Antibody Fv variants against control protein C.SmaI

The target is control protein C.SmaI from Enterobacterales: MPDADICFMDIKEILAENVRSYRNINNLSQEQLAEISGLHRTYIGSVERKERNVTLSTLIILAKALNTSVPKLLTRQGLKNEQG

The starting Fv, numbered sequentially along each chain, is: VH: EVQLQQSGPELVQPGASVKISCKTSGYTFTDYAIHWVKQSHGKSLEWIGGISPYNGRISYKQSFKDKATLTVDKSSSTAYMELNSLTSEDSAVYYCATYYQKYWGQGTLVTVSA VL: DILLTQSPAILSVSPGERVSFSCRASQSVDDELHWFQQRINGSPRLLIEYVSTLQSGIPSRFSGSGSGTDFTLTINSVESEDIADYYCQQDYSNPQTFGSGTKLEIK

The two are predicted to dock like this:
């Protein structure tokens, strides 16, 4: 898969991967992220499974809970992806 | 390549403490949480706790909160677990794991003699 | 704590047979369910993460499926090198927990 010119569908994948990666770097379970963010745990799960379009306000909530920023959540970071 | 090298086996008396090291290499130490797991002879794996080298966030299984102390040393890319007040119940193999538990140390055998 | 119940405790099969390992969680763990192999005197080896994602270096004869509370690891054609204990593990909720394991024996 080329890394350049990522299409819109790739944004869901990037968000899912980054939420998982930032949870891991912060030593947070999926349940703990739900608690800290105030989002329902099934919602967190659906985001990580690439099944949900999120709102801008939800992105802000996630970024705060994960001690990161909205731009970083939407940018490929390479923290988990071995092919990168 | 990613490697986790644990300190060698320990034979100790009841009431003593041990500190197990887990030296990592081949990846960025602060990018992944480190977890510790106990395996008693003939039994399944038991999670002890985890630590983020990035921000120091620690979680413990409740039964280990007063038994184990997790620390990291960023300068040496090494994680440590100290077990205190050892009893025969603490005799087990102890593992460290990182990178979403893809990489595991070789294990450290702790034997608490009567 | 989330209990992971593995069944059966022992699987005894002939080489080339298809085998399935069952793991049932006491409550939903979403897709935070992972499978490990542990050979005698070895460290746990991650086979599959997030239910079905096969790890690099793991033979394609291994696969995983399931959701929520019921999960399955499958070896579609067992080989002698597969003699080991197999564990499921969840990290959805702390404390993380492992199943009691299933021992695979080759006849």
């Amino acid at each position: 898969m080329p890394d350049a010119d990522i299409c819109f569908m790739d944004i869901k994948e990037i968000l899912a991967e980054n939420v998982r990666s930032y949870r891991n770097i912060n030593n947070l379970s999926q349940e703990q992220l739900a608690e800290i963010s105030g989002l329902h745990r099934t919602y967190i799960g659906s985001v990580e499974r690439k099944e949900r379009n999120v709102t801008l306000s939800t992105l802000i909530i996630l970024a705060k809970a994960l001690n990161t920023s909205v731009p970083k959540l939407l940018t490929r970071q390479g923290l988990k992806n071995e092919q990168g | 390549e990613v490697q986790l090298q644990q300190s060698g086996p320990e034979l100790v008396q009841p009431g003593a403490s041990v500190k197990i090291s887990c030296k990592t290499s081949g990846y960025t130490f602060t990018d992944y949480a480190i977890h510790w797991v106990k395996q008693s002879h003939g039994k399944s794996l038991e999670w002890i706790g985890g630590i983020s080298p990035y921000n120091g966030r620690i979680s413990y299984k409740q039964s280990f909160k007063d038994k184990a102390t997790l620390t990291v040393d960023k300068s040496s890319s090494t994680a440590y677990m100290e077990l205190n007040s050892l009893t025969s119940e603490d005799s087990a193999v102890y593992y460290c794991a990182t990178y979403y538990q893809k990489y595991w140390g070789q294990g450290t055998l702790v034997t608490v003699s009567a | 704590d989330i209990l992971l119940t593995q069944s059966p405790a022992i699987l005894s099969v002939s080489p080339g047979e298809r085998v399935s390992f069952s793991c049932r969680a006491s409550q939903s763990v979403d897709d935070e369910l992972h499978w490990f192999q542990q050979r005698i005197n070895g460290s746990p080896r991650l086979l599959i993460e997030y239910v079905s994602t096969l790890q690099s270096g793991i033979p394609s004869r291994f696969s995983g499926s399931g959701s929520g509370t019921d999960f399955t690891l499958t070896i579609n054609s067992v080989e002698s090198e597969d003699i080991a204990d197999y564990y499921c593990q969840q990290d959805y909720s702390n404390p993380q927990t492992f199943g009691s394991g299933t021992k695979l024996e080759i006849k």

All structures and outcomes here are computed predictions, judged at the binding interface, rather than measurements.

The first variant is heavy Y32L+S52T+Y54F. Heavy Y32 rests on target L79 and hydrogen-bonds to its backbone, heavy S52 bonds to the target I25 backbone, and heavy Y54 lies against I25. The modelled interaction gets much weaker, with no reliable pose, so the starting design remains the current lead. Threonine's extra methyl may crowd the backbone bond, but the three swaps cannot be separated.

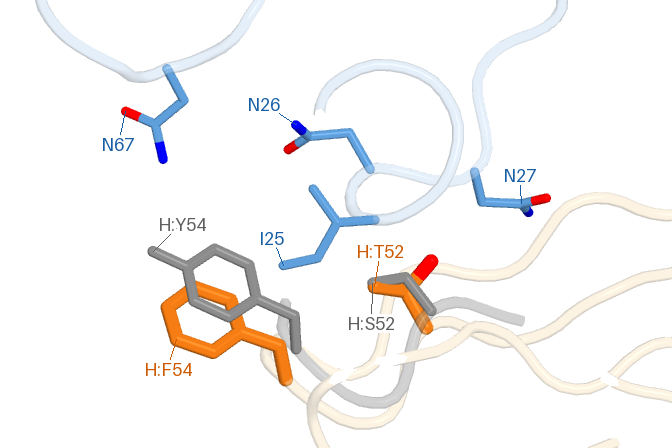
Heavy S52T+Y54F overlaid on the starting pose near target I25, N26, N27 and N67, with old side chains gray, new ones orange and target residues blue. These views use one predicted model apiece and draw its polar contacts as dashes; the text follows the consensus of the predictions, so the two can differ.

Next comes heavy I58R+Y103K with light S93Y. Heavy I58 and Y103 only graze target N27 and E82, respectively, while light S93 hydrogen-bonds to target E31. By the model, this variant is far less likely to bind, and it finds no dependable pose. A bulky ring may not fit where the serine meets E31.

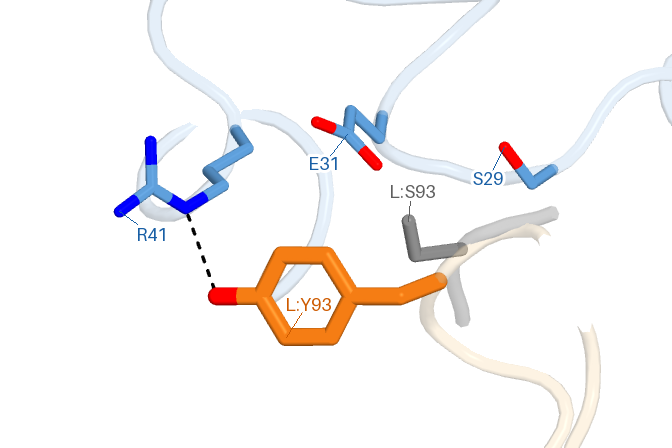
Light S93Y with target S29, E31 and R41.

Heavy D31E+G50I is combined with light D30S+S93R. Heavy D31 brushes target N24, I25 and L79, and the heavy G50 backbone bonds to target N27. Light D30 forms a salt bridge with target R49, and light S93 bonds to target E31. The modelled interaction weakens sharply, and the pose is uncertain. Serine cannot keep the salt bridge, and isoleucine may obstruct N27's approach to the backbone.

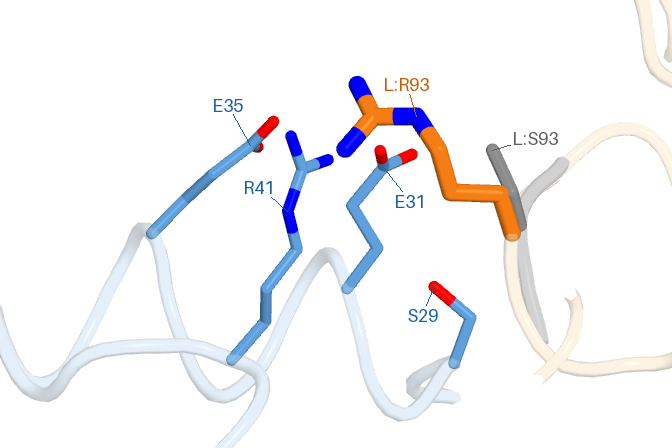
Light S93R overlaid on the starting pose near target S29, E31, E35 and R41.

Heavy Y100N with light Y50F changes two tyrosines. Heavy Y100, in CDR-H3, bonds to target S21 and lies against N24 and K80, while light Y50 rests on target R20. Binding becomes much less likely by the model, which cannot place the Fv reliably. Asparagine probably lacks the ring's reach and surface, though the missing light-chain hydroxyl could also matter.

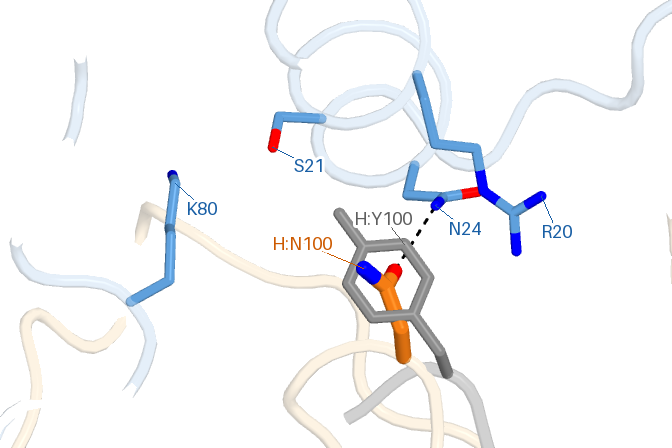
Heavy Y100N with target R20, S21, N24 and K80.

Another variant pairs heavy Y32S+Y99L+K102D with light D91T. Heavy Y32 contacts target L79, heavy Y99 skims target K80 and E82, and heavy K102 forms a salt bridge with E82. Light D91 sits at the edge of target S29 and Q30. The modelled interaction gets stronger, and all four swaps enter the current lead. Heavy S32 now hydrogen-bonds to target N24, heavy A33 bonds to N24 backbone to backbone, and heavy Y54 reaches the target N67 backbone. A small polar residue may let CDR-H1 settle onto N24. The E82 salt bridge is lost, so it appears dispensable.

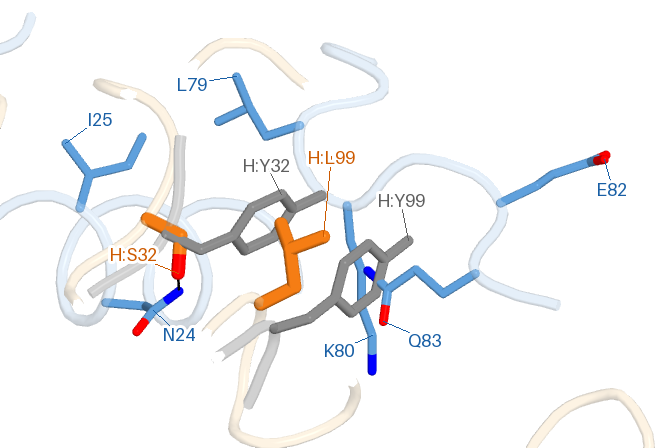
Heavy Y32S+Y99L with target N24, I25, L79, K80 and E82.

Heavy A33S is tried with light E32N. Heavy A33 holds target N24 through its backbone and touches N27. Light E32 forms a salt bridge with target R23 and bonds to Q30, but lies near the like-charged target E48. This variant is more likely to bind, by the model, and becomes the current lead. Heavy S33 adds hydrogen bonds to both the side chain and backbone of N24. Light N32 bonds to R23 and Q30 without carrying a charge. Either the richer bonding or relief from E48 repulsion could explain the gain.

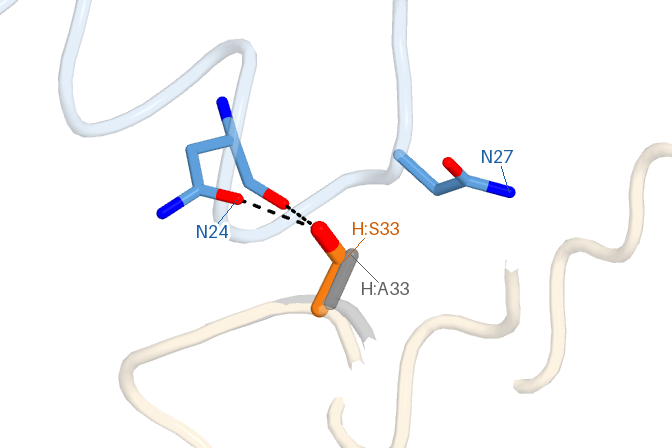
Heavy A33S with target N24 and N27.

Heavy D31N+I51V comes with light D30P+Y50D. Both heavy residues have only glancing contacts, D31 with target N24, I25 and L79 and I51 with target N27. Light D30 pairs with target R49, and light Y50 rests on target R20 and now bonds to R23. The modelled interaction gets much weaker. Heavy N31 bonds to target E82 and light D50 pairs with R20, but light D31 loses its own R20 salt bridge, light P30 makes no lasting contact, and the heavy S33 backbone releases target N24. The new bonds seem poor compensation for those lost.

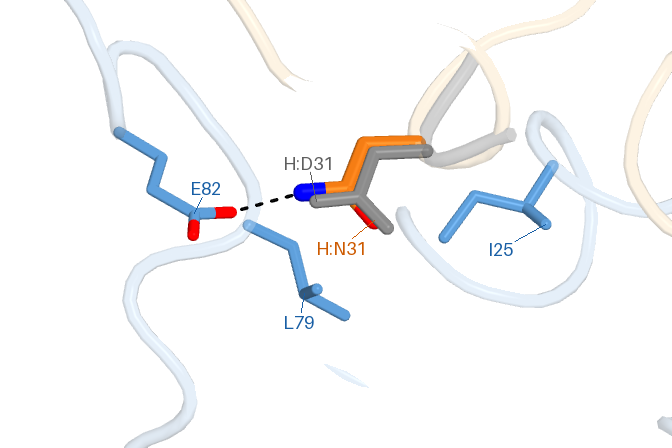
Heavy D31N with target I25, L79 and E82.

Heavy L99G with light N94S alters two marginal contacts, the first with target N24 and the second with target S29, E31 and Q32. The modelled interaction is essentially unchanged, and the current lead stays. Both new residues remain peripheral. Heavy Y100 gains bonds to the target R20 and S21 backbone, while light S93 loses its packing against E31, and these changes may cancel.

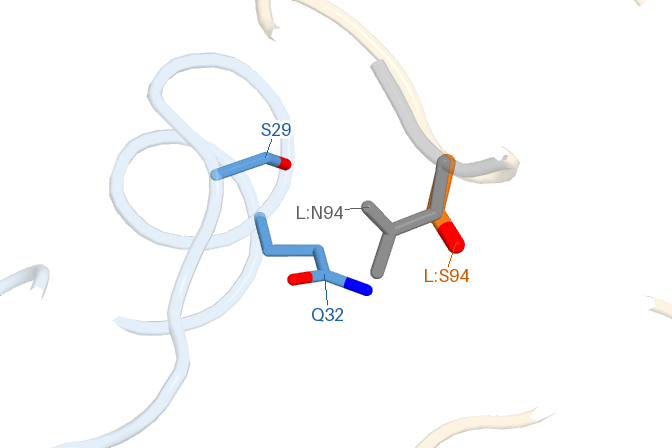
Light N94S with target S29 and Q32.

In heavy S32K+Y54I+I58T+Y103L, S32 starts out bonded to target N24, and Y54 lies on target I25 and bonds to the N67 backbone. Heavy I58 skims target N27, and heavy Y103 skims target N81 and E82. The model makes this variant less likely to bind. Heavy I54 still covers I25 but cannot bond to N67, heavy K32 makes only faint contacts, and heavy S33 loses its backbone-to-backbone bond with N24. A looser hold on N24 is a plausible cause.

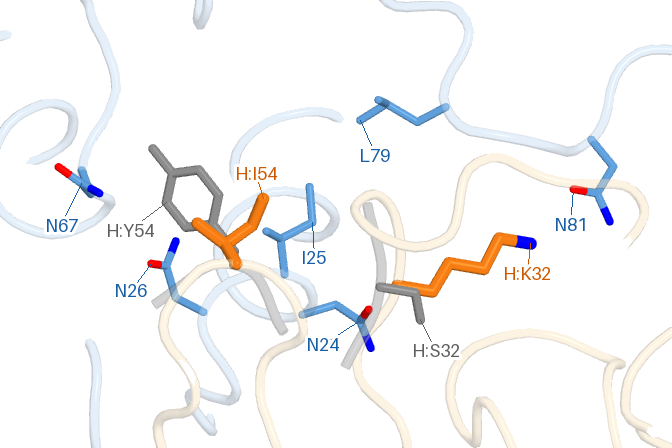
Heavy Y54I+S32K with target N24, I25, N26, N67 and L79.

Light D30N+N32F+Y50W+S93Q changes residues in all three light-chain loops. Light D30 pairs with target R49, light N32 bonds to target R23 and Q30, light Y50 contacts target R20 and R23, and light S93 bonds to target E31. A large drop in the modelled interaction follows, with no trustworthy pose. Removing a charge and adding bulky rings probably suits this polar, arginine-rich surface poorly.

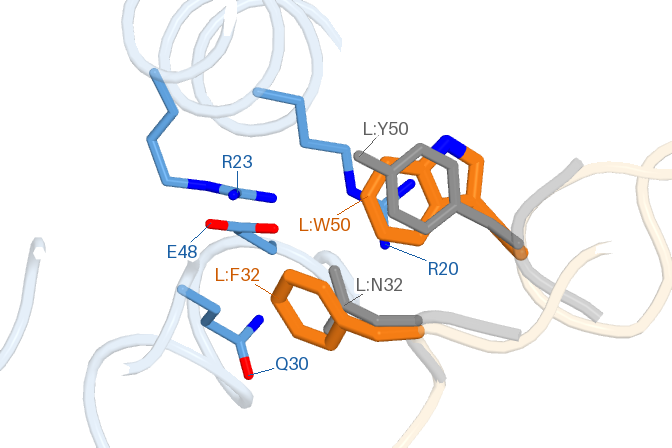
Light N32F+Y50W overlaid on the current lead's pose near target R20, R23, Q30 and E48.

Heavy I58E joins light D30Y+N32E, the latter restoring the starting residue. Heavy I58 grazes target N27, light D30 pairs with target R49, and light N32 bonds to target R23 and Q30. The variant is far less likely to bind, by the model. Light E32 regains the R23 salt bridge along with its closeness to target E48, and light Y30 rests on target T42 with no bridge to R49. Heavy R57 also loses a bond to the N27 backbone. Both light-chain swaps plausibly worsen the charge match.

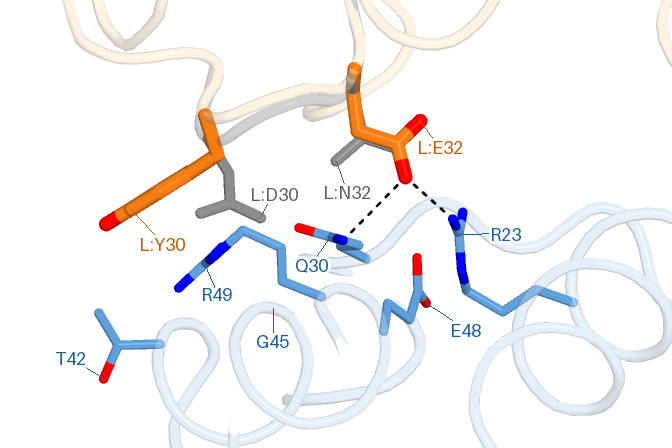
Light N32E+D30Y with target R23, Q30, T42, E48 and R49.

Heavy R57K+Y100F makes two chemically conservative swaps. Heavy R57 hydrogen-bonds with target N27 and lies against N27 and L28. In the current lead, heavy Y100 contacts target N24, L79 and K80 and bonds to the L79 backbone. The modelled interaction gets much weaker. The pose moves, and although heavy K57 keeps the N27 bonds, heavy F100 only skims target R20 and N24, and heavy S59 lets go of N27. This suggests that the tyrosine hydroxyl anchors the ring, though the lysine may contribute to the loss.

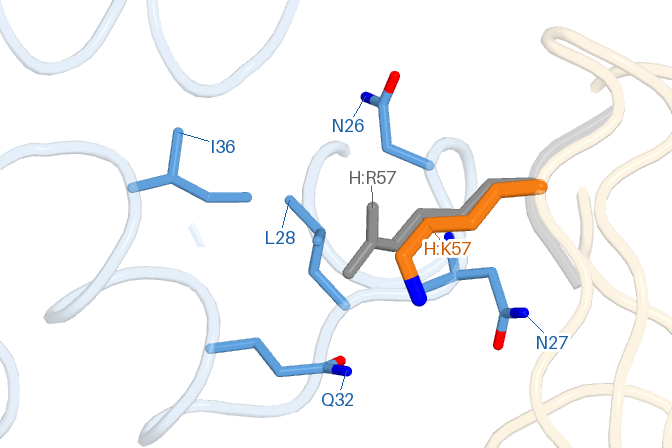
Heavy R57K with target N26, N27, L28 and Q32.

Heavy Y54F+N55D is tested with light Y50F+S93D. Heavy Y54 contacts target I25 and N67, heavy N55 bonds to target N26, light Y50 meets target R20 and R23, and light S93 bonds to target E31. By the model, binding is much less likely, and no convincing pose emerges. Both phenylalanines give up hydrogen-bonding hydroxyls, and light D93 would put a negative charge beside E31, where repulsion is likely.

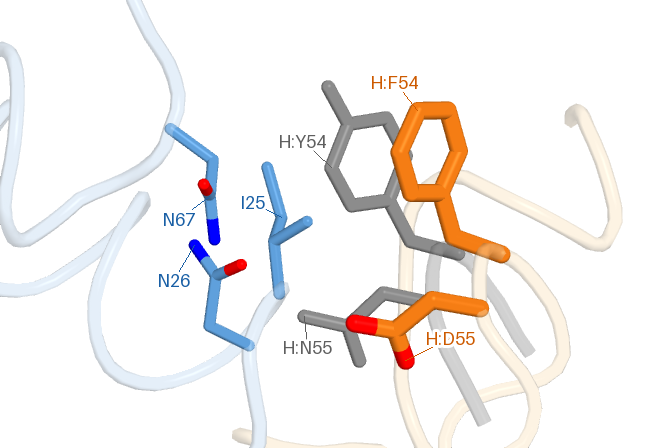
Heavy Y54F+N55D overlaid on the current lead's pose near target I25, N26 and N67.

Heavy Y100L accompanies light D30R+Y50P. Heavy Y100 spans target N24, L79 and K80, light D30 pairs with target R49, and light Y50 contacts target R20 and R23. The modelled interaction falls off steeply, leaving the pose unresolved. Light R30 would face another positive charge in R49, and neither leucine nor proline offers a tyrosine's ring or hydroxyl, so any of the swaps could be responsible.

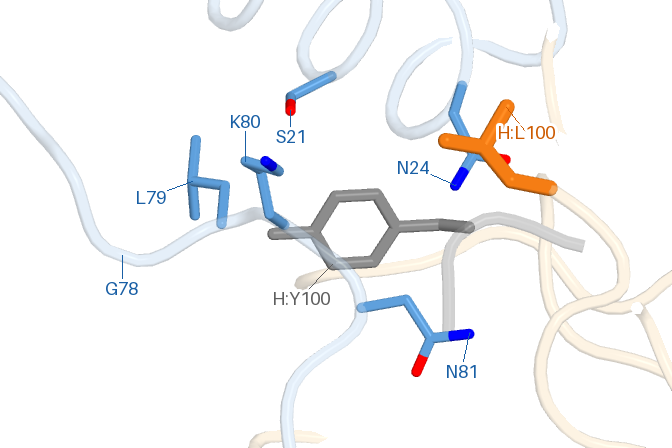
Heavy Y100L overlaid on the current lead's pose near target S21, N24, L79 and K80.

Heavy Y54H+S59D+L99G touches CDR-H2 and CDR-H3. Heavy Y54 lies on target I25 and bonds to the N67 backbone, heavy S59 bonds to target N27, and heavy L99 grazes target N24. The modelled interaction gets stronger, and this variant becomes the current lead. Heavy H54 keeps the I25 contact without the N67 bond, heavy D59 bonds to target Q32, heavy Y100 bonds to target S21, and light Y92 rests on target R41. Glycine may free heavy Y100 to reposition, but the earlier variant containing it made no difference, so the CDR-H2 swaps probably contribute.

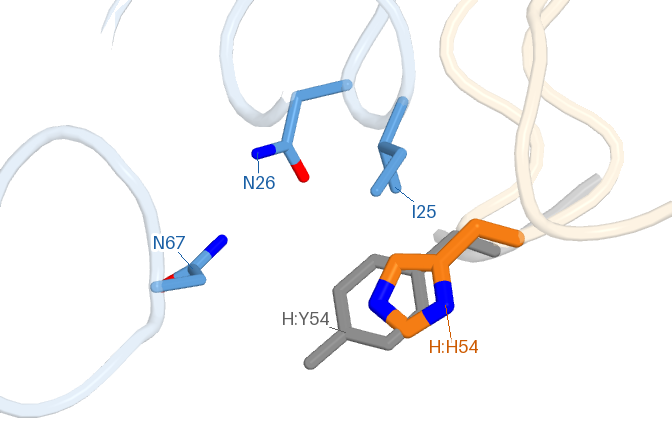
Heavy Y54H with target I25, N26 and N67.

The best design overall carries heavy Y32S+A33S+Y54H+S59D+Y99G+K102D and light E32N+D91T. It has a confidently predicted interface and is far more likely to bind than the start, by the model: VH: EVQLQQSGPELVQPGASVKISCKTSGYTFTDSSIHWVKQSHGKSLEWIGGISPHNGRIDYKQSFKDKATLTVDKSSSTAYMELNSLTSEDSAVYYCATGYQDYWGQGTLVTVSA VL: DILLTQSPAILSVSPGERVSFSCRASQSVDDNLHWFQQRINGSPRLLIEYVSTLQSGIPSRFSGSGSGTDFTLTINSVESEDIADYYCQQTYSNPQTFGSGTKLEIK

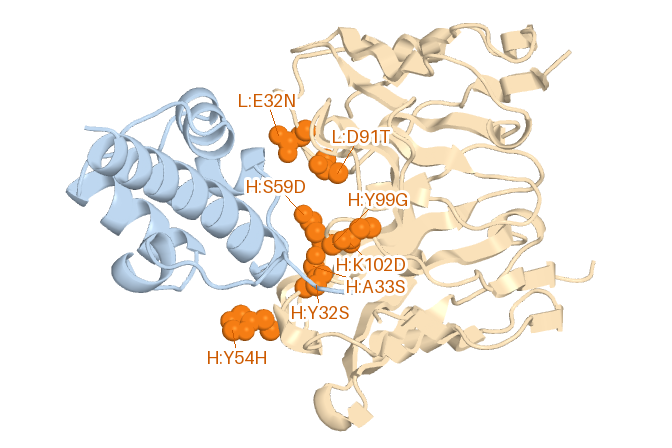
The whole final complex, with the target pale blue, the Fv pale orange and side chains that differ from the start as orange spheres.

The predictions favor a heavy chain that hydrogen-bonds along target N24 to N27. That means small hydroxyl side chains at heavy 32 and 33 for N24, with heavy G50, S52, N55 and R57 retained along I25 to L28. Histidine at heavy 54 covers I25, aspartate at heavy 59 reaches target Q32, and tyrosine at heavy 100 supplies both a ring for target N24 and K80 and a hydroxyl near S21.

On the light chain, the predictions favor acids at 30, 31 and 49 facing target R49, R20 and K80, respectively, but a neutral amide at 32, which meets target Q30 near E48. Light Y50 covers R20, light Y92 lies across target Q30, E31 and R41, and a small serine at light 93 bonds to E31. They disfavor replacing heavy Y100 or light D30, Y50 or S93, putting like charges together, and trading polar contacts for bulk. Every variant changes several residues, so these preferences are inferred from combinations.